# Nanobody mutations against a MalT-like TPR domain

The target was a MalT-like TPR region domain-containing protein from Desulfovibrionaceae.

Target sequence: MCAASQIGALNRQGMRACAMGDLANASFLLHQALRQAQGMGLEGFIPKLRNNLGLILALSGRTEDARLAFETALAEAEARWGGETRLHASIRDNIIAVSAAPGPQ

Starting nanobody, numbered sequentially along the chain: QVQLQESGGGLVQAGGSLRLSCTVSGRTLNSGSVGWFRQAAGKGREFVAAMIPLFSFTYHTDSVKGRFTISKDSAKNTMYLQMNSLKPEDTAVYYCAHGDKNRISIKPENYDNWGQGTQVTVSS

All structures and changes in binding described here were predicted, not measured.

## Step 1: Phe57→Asn and Ser105→Asp

With Phe57→Asn in CDR2 and Ser105→Asp in CDR3, predicted binding was weaker. Phe57 had rested against the target's Met15, Cys18, Leu55 and Leu59, while Ser105 only grazed target Ala19. The variant could not be placed reliably. A polar amide seemed a poor match for that hydrophobic patch, though the new aspartate may also have contributed.

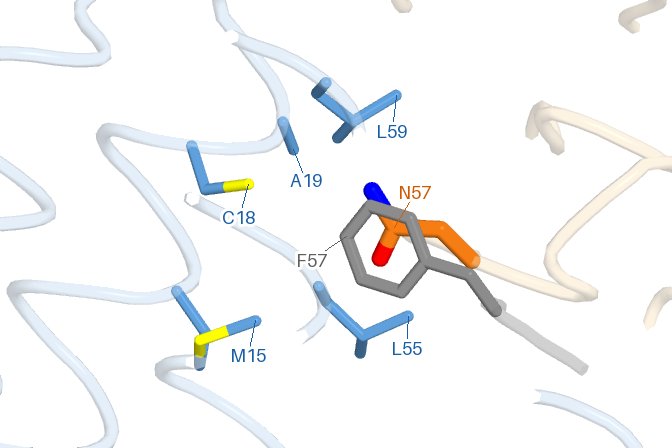
Phe57→Asn near target Met15, Cys18, Leu55 and Leu59, with the old side chain gray, the new one orange and target residues blue. The close-ups each come from a single predicted structure, whose polar contacts are dashed; the discussion ignores those that don't recur across predictions.

## Step 2: Phe55→Leu and Phe57→Leu

Changing both Phe55 and Phe57 in CDR2 to leucine put the design behind in the prediction. Phe55 had covered the target's Ala58, Ala97 and Val98, and Phe57 the patch around Met15. No dependable binding arrangement emerged. Leucine preserves hydrophobicity but is smaller and lacks a flat ring, which could have mattered at either site.

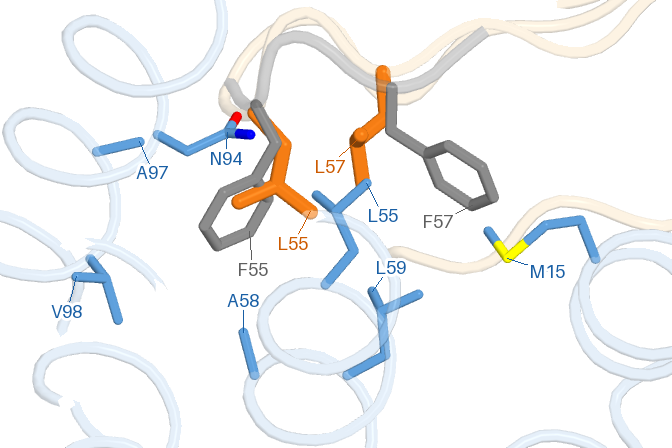
Phe55→Leu and Phe57→Leu laid onto the earlier design's pose, near target Met15, Leu55, Ala58, Leu59, Ala97 and Val98.

## Step 3: Ser33→Ala and Thr58→Pro

Ser33→Ala in CDR1 and Thr58→Pro in CDR2 left computed binding about the same. Neither position touched the target consistently, before or after. A salt bridge appeared between binder Asp62 and target Arg16 without an evident net benefit, and the starting sequence remained the working design.

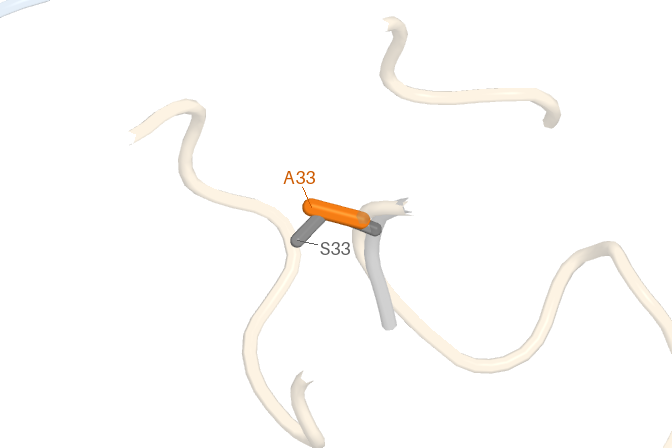
Ser33→Ala, with no target residue close enough to be drawn.

## Step 4: Tyr59→Asn

The single CDR2 mutation Tyr59→Asn made the modelled interaction weaker. The tyrosine had lain against the target's Arg16 and Ala19, and without it the nanobody's placement became uncertain. Asparagine can form hydrogen bonds, but it probably lacked the reach and broad surface that a ring offers to an arginine side chain.

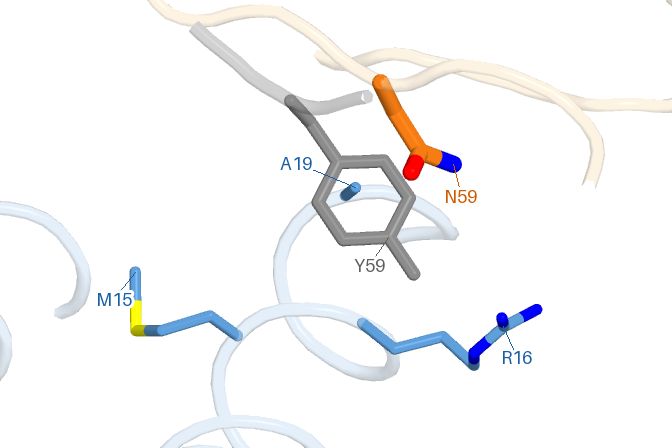
Tyr59→Asn near target Met15, Arg16 and Ala19.

## Step 5: Phe57→Tyr and Tyr59→Asn

The design carrying Phe57→Tyr and Tyr59→Asn was expected to be a weaker binder. It added a hydroxyl at the hydrophobic patch around target Met15 and removed the ring beside Arg16, and its position on the target was unresolved. Since Tyr59→Asn had already fallen behind alone, this said little about tyrosine at position 57.

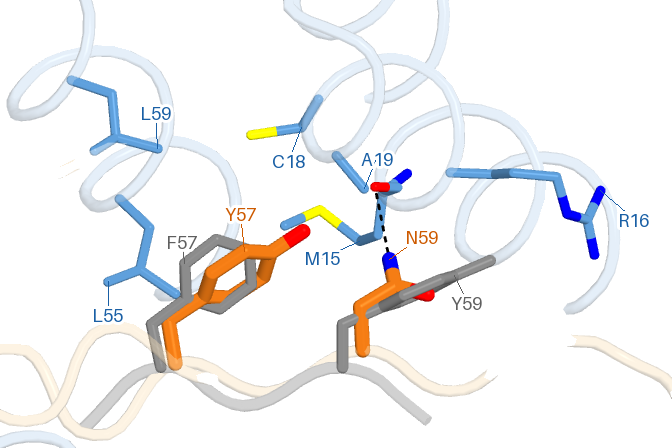
Phe57→Tyr and Tyr59→Asn near target Met15, Arg16, Cys18, Ala19, Leu55 and Leu59.

## Step 6: Ile52→Val and Tyr59→Trp

Predicted binding was essentially unchanged by Ile52→Val and Tyr59→Trp, both in CDR2. The shorter valine lost the isoleucine's contact with target Leu59, while the tryptophan retained target Arg16 and Ala19 and also reached Met15. Another aromatic residue therefore appeared acceptable at binder position 59, although a gain and a loss may have cancelled. The pair was not kept.

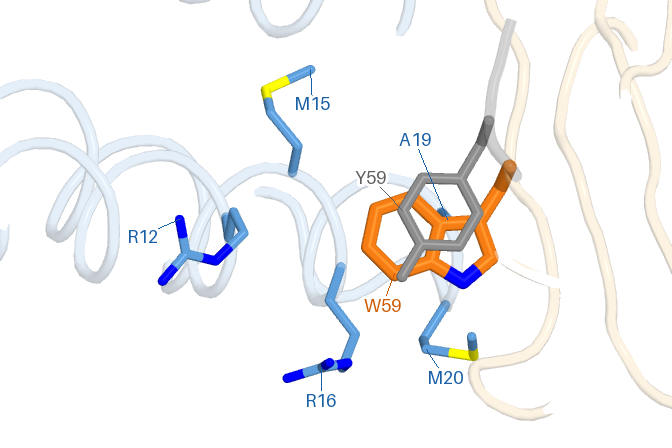
Tyr59→Trp near target Arg12, Met15, Arg16, Ala19 and Met20.

## Step 7: Ser33→Thr and Ile106→Gln

Combining Ser33→Thr in CDR1 with Ile106→Gln in CDR3 came out level in the prediction and was not adopted. Position 33 still made no lasting contact. Glutamine lay against target Met20 as isoleucine had, suggesting that this contact did not require a wholly hydrophobic side chain. The salt bridge from binder Asp62 to target Arg16 also reappeared.

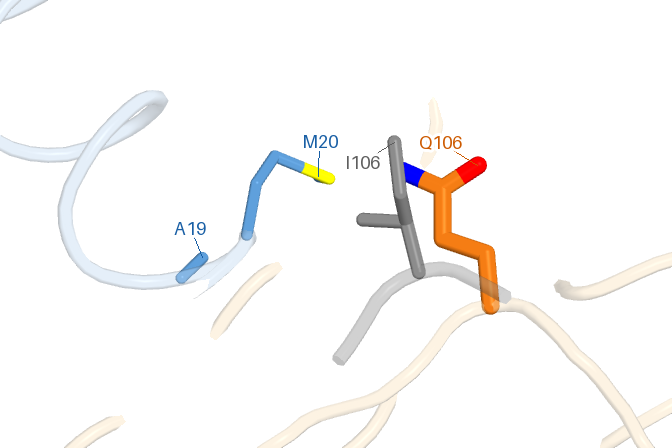
Ile106→Gln near target Ala19 and Met20.

## Step 8: Phe57→Ala

Computed binding went down with Phe57→Ala. The ring that had met the target's Met15, Cys18, Leu55 and Leu59 was cut back to a methyl group, and no convincing complex was obtained. Alanine is nonpolar, so the likely problem was too little side chain to fill the site.

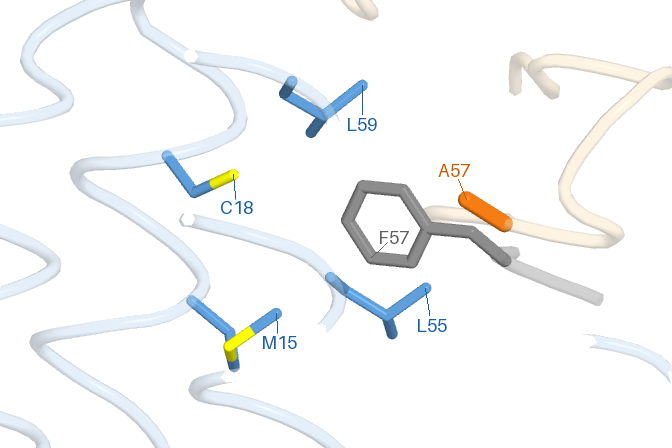
Phe57→Ala near target Met15, Cys18, Leu55 and Leu59.

## Step 9: Tyr59→Ile

Tyr59→Ile came out behind in the prediction. The tyrosine's contacts with target Arg16 and Ala19 gave way to a poorly defined complex. Isoleucine is hydrophobic but branched and shorter, so hydrophobicity alone apparently could not replace a flat ring here.

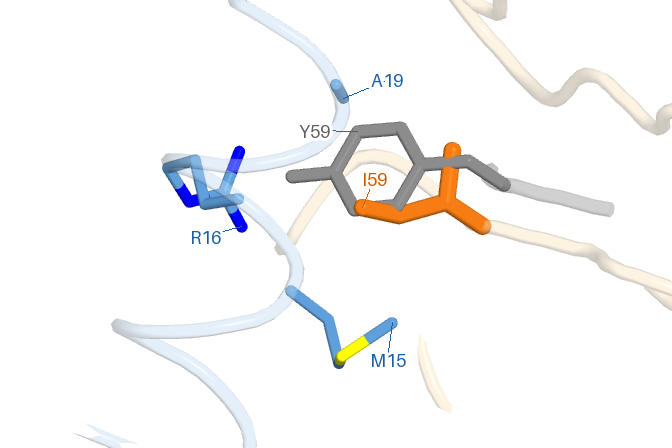
Tyr59→Ile near target Met15, Arg16 and Ala19.

## Step 10: Tyr59→Arg

Predicted binding was weaker with Tyr59→Arg. A flexible, positively charged side chain replaced the ring beside target Arg16 and Ala19, and no trustworthy placement resulted. Repulsion from Arg16 was possible, but the feature shared with the asparagine and isoleucine variants was loss of the aromatic ring.

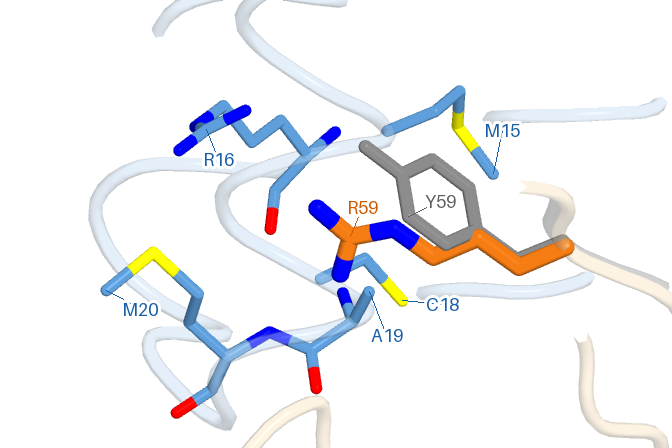
Tyr59→Arg laid onto the earlier design's pose, near target Met15, Arg16, Cys18, Ala19 and Met20.

## Step 11: Phe57→Leu

With Phe57→Leu alone, the modelled interaction got much stronger, and this became the working design. Leucine only brushed the target's Met15, Cys18, Leu55 and Leu59, where phenylalanine had made fuller contact. Binder Ile104 gained contact with target Met20, and binder Tyr59 lost contact with target Ala19.

These contacts did not readily explain so large a gain. Perhaps leucine let the loops seat better while still filling space that alanine left empty. The result also pointed to Phe55→Leu as the liability in step 2.

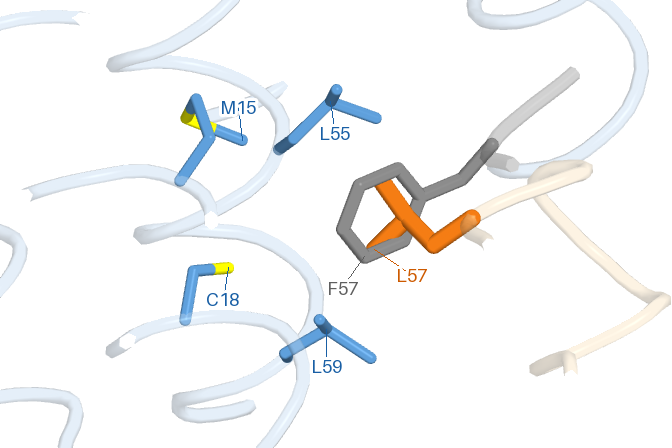
Phe57→Leu near target Met15, Cys18, Leu55 and Leu59.

## Step 12: Phe55→Ala

Phe55→Ala sent computed binding sharply down. In the working design, this ring spanned the target's Leu55, Ala58, Leu59, Ala97 and Val98, all in helices. With alanine, the nanobody had no well-defined position on the target. The phenylalanine appeared to be a hydrophobic anchor that a methyl group could not replace.

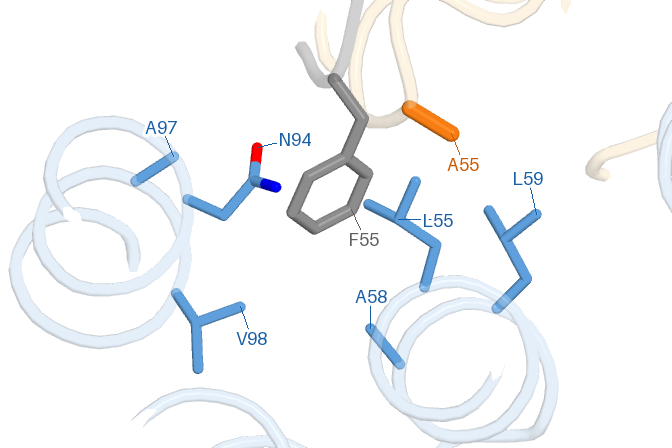
Phe55→Ala near target Leu55, Ala58, Leu59, Asn94, Ala97 and Val98.

## Step 13: Val34→Ile and Pro53→Ile

Val34→Ile in CDR1 together with Pro53→Ile in CDR2 came out ahead in the prediction, and both joined Leu57 in the working design. Neither position made sustained contact with the target in either form, but binder Phe55 now also reached target Phe70 and Asn94. The effect was presumably indirect, through altered internal packing or release of proline's backbone constraint. Neither mutation could be credited separately.

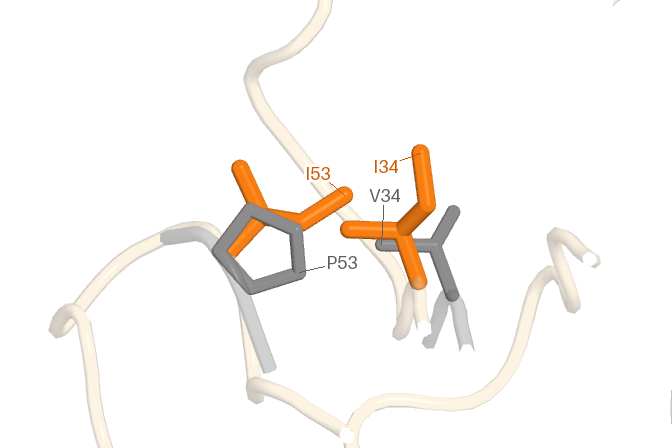
Val34→Ile and Pro53→Ile, with no target residue near enough to be shown.

## Step 14: Leu57→Tyr and Tyr59→Thr

The combination of Leu57→Tyr and Tyr59→Thr was expected to be a much weaker binder. In the working design, Leu57 sat against target Met15 and Ala19, while Tyr59 hydrogen-bonded to target Arg16 and lay against both it and Met20. The variant could not be positioned with any certainty. Added bulk at 57 and loss of the ring at 59 were both plausible causes.

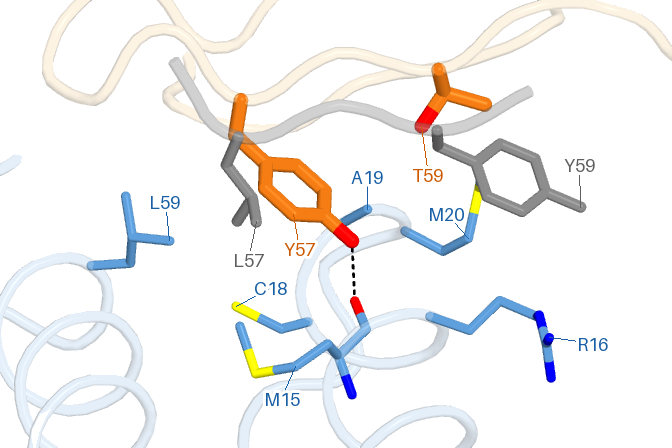
Leu57→Tyr and Tyr59→Thr near target Met15, Arg16, Cys18, Ala19, Met20 and Leu59.

## Step 15: Asn102→Asp

The modelled interaction hardly changed with Asn102→Asp in CDR3, and the mutation was not kept. Both side chains only skimmed target Leu59. They are similar in shape, and this marginal contact probably left the new charge free to face solvent.

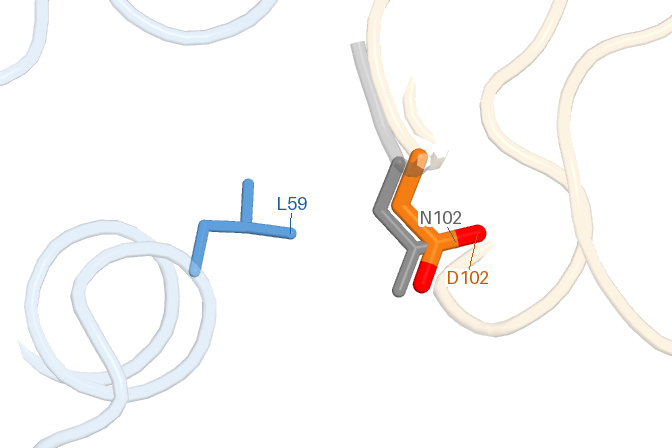
Asn102→Asp near target Leu59.

## Step 16: Phe55→Thr and Ile106→Thr

Predicted binding was far weaker with Phe55→Thr and Ile106→Thr. Thr55 retained the target's Leu55 and Leu59 but lost Ala58, Phe70, Asn94, Ala97 and Val98. Neighboring binder Leu54 also came away from target Ala97, and Thr106 lost the isoleucine's faint contact with target Met20. Shrinking the anchor was the likelier cause, in line with Phe55→Ala, although this pair did not isolate it.

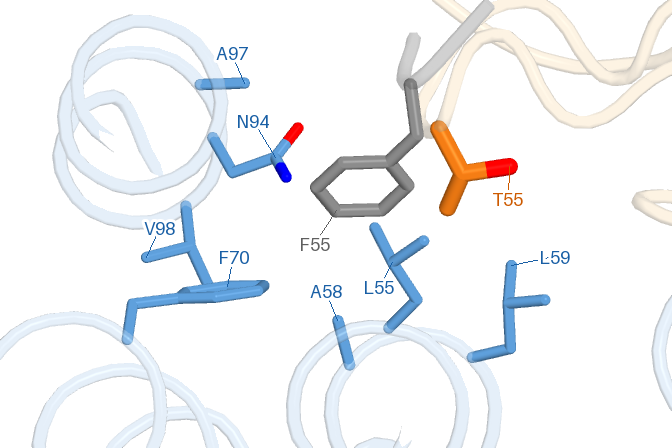
Phe55→Thr near target Leu55, Ala58, Leu59, Phe70, Asn94, Ala97 and Val98.

## Step 17: Leu54→Phe

Leu54→Phe in CDR2 came out far behind in the prediction. The ring kept the leucine's contact with target Ala97 and extended to Ala101, in a target loop. However, binder Tyr59 lost its hydrogen bond to target Arg16, and binder Lys65 came close to that same positive charge. The larger side chain may have shifted the nanobody, adding local contact at a cost elsewhere.

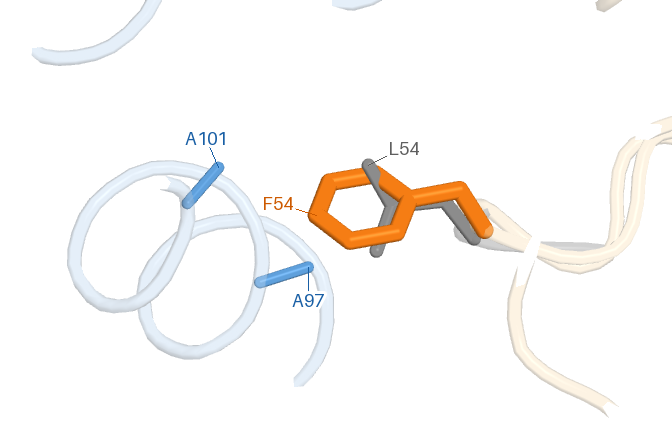
Leu54→Phe near target Ala97 and Ala101.

## Step 18: Ile104→Gly

Computed binding dropped steeply with Ile104→Gly in CDR3. The backbone hydrogen bond to the backbone of target Ala19 survived, but the side-chain packing against Ala19 and Met20 vanished. Binder Tyr59 picked up target Ala19, Ile106 settled against Met20, and Asp62 formed a salt bridge with Arg16, yet these did not compensate. Lost hydrophobic surface and a more flexible loop were both plausible reasons.

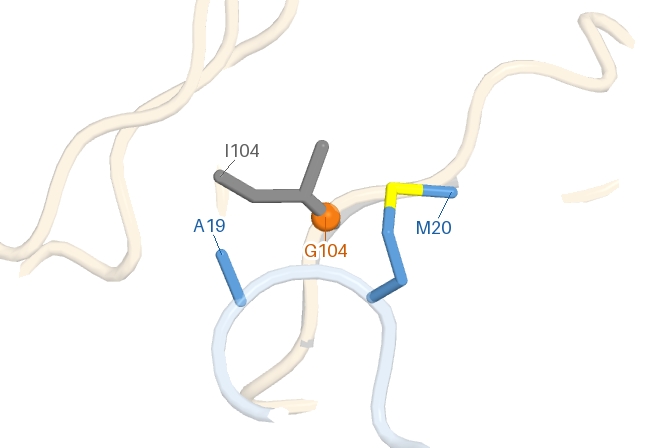
Ile104→Gly near target Ala19 and Met20.

## The final design

The best design was the working design from step 13, carrying Val34→Ile, Pro53→Ile and Phe57→Leu. It was expected to be a much stronger binder than the start, though its interface was modelled with only moderate confidence.

Final sequence: QVQLQESGGGLVQAGGSLRLSCTVSGRTLNSGSIGWFRQAAGKGREFVAAMIILFSLTYHTDSVKGRFTISKDSAKNTMYLQMNSLKPEDTAVYYCAHGDKNRISIKPENYDNWGQGTQVTVSS

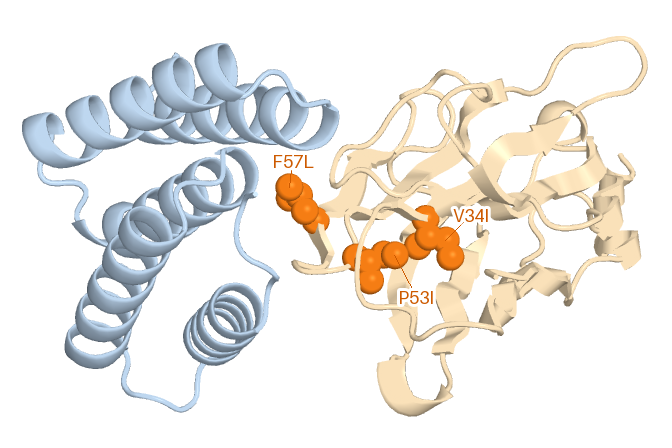
The whole final complex, with the target pale blue, the binder pale orange and side chains that differ from the start as orange spheres.

## What the predictions favored for this target

The predictions favored a largely hydrophobic interface presented by CDR2 and supported by CDR3. Binder position 55 needed a large nonpolar side chain, with phenylalanine spanning the target's Leu55, Ala58, Leu59, Phe70, Asn94, Ala97 and Val98. Position 57 did best with medium-sized leucine, beside target Met15 and Ala19. Position 59 favored an aromatic ring against target Arg16: tyrosine also supplied a hydrogen bond, and tryptophan appeared tolerable.

In CDR3, isoleucine at 104 covered target Ala19 and Met20 alongside its backbone hydrogen bond. Binder Ile52, Leu54 and Arg103 completed the interface, meeting target Ala19 and Leu59, Ala97, and Gly21, respectively. The isoleucine pair at 34 and 53 seemed to help indirectly, while positions 33, 58 and 102 showed little sensitivity to the mutations tried.

The predictions argued against shrinking binder residues 55 or 104, reducing 57 to alanine, removing the ring at 59, or enlarging 54 to phenylalanine. They also gave no reason to pursue the salt bridge to target Arg16 or extra contacts for their own sake, since how well each side chain fitted appeared to matter more than how much it touched.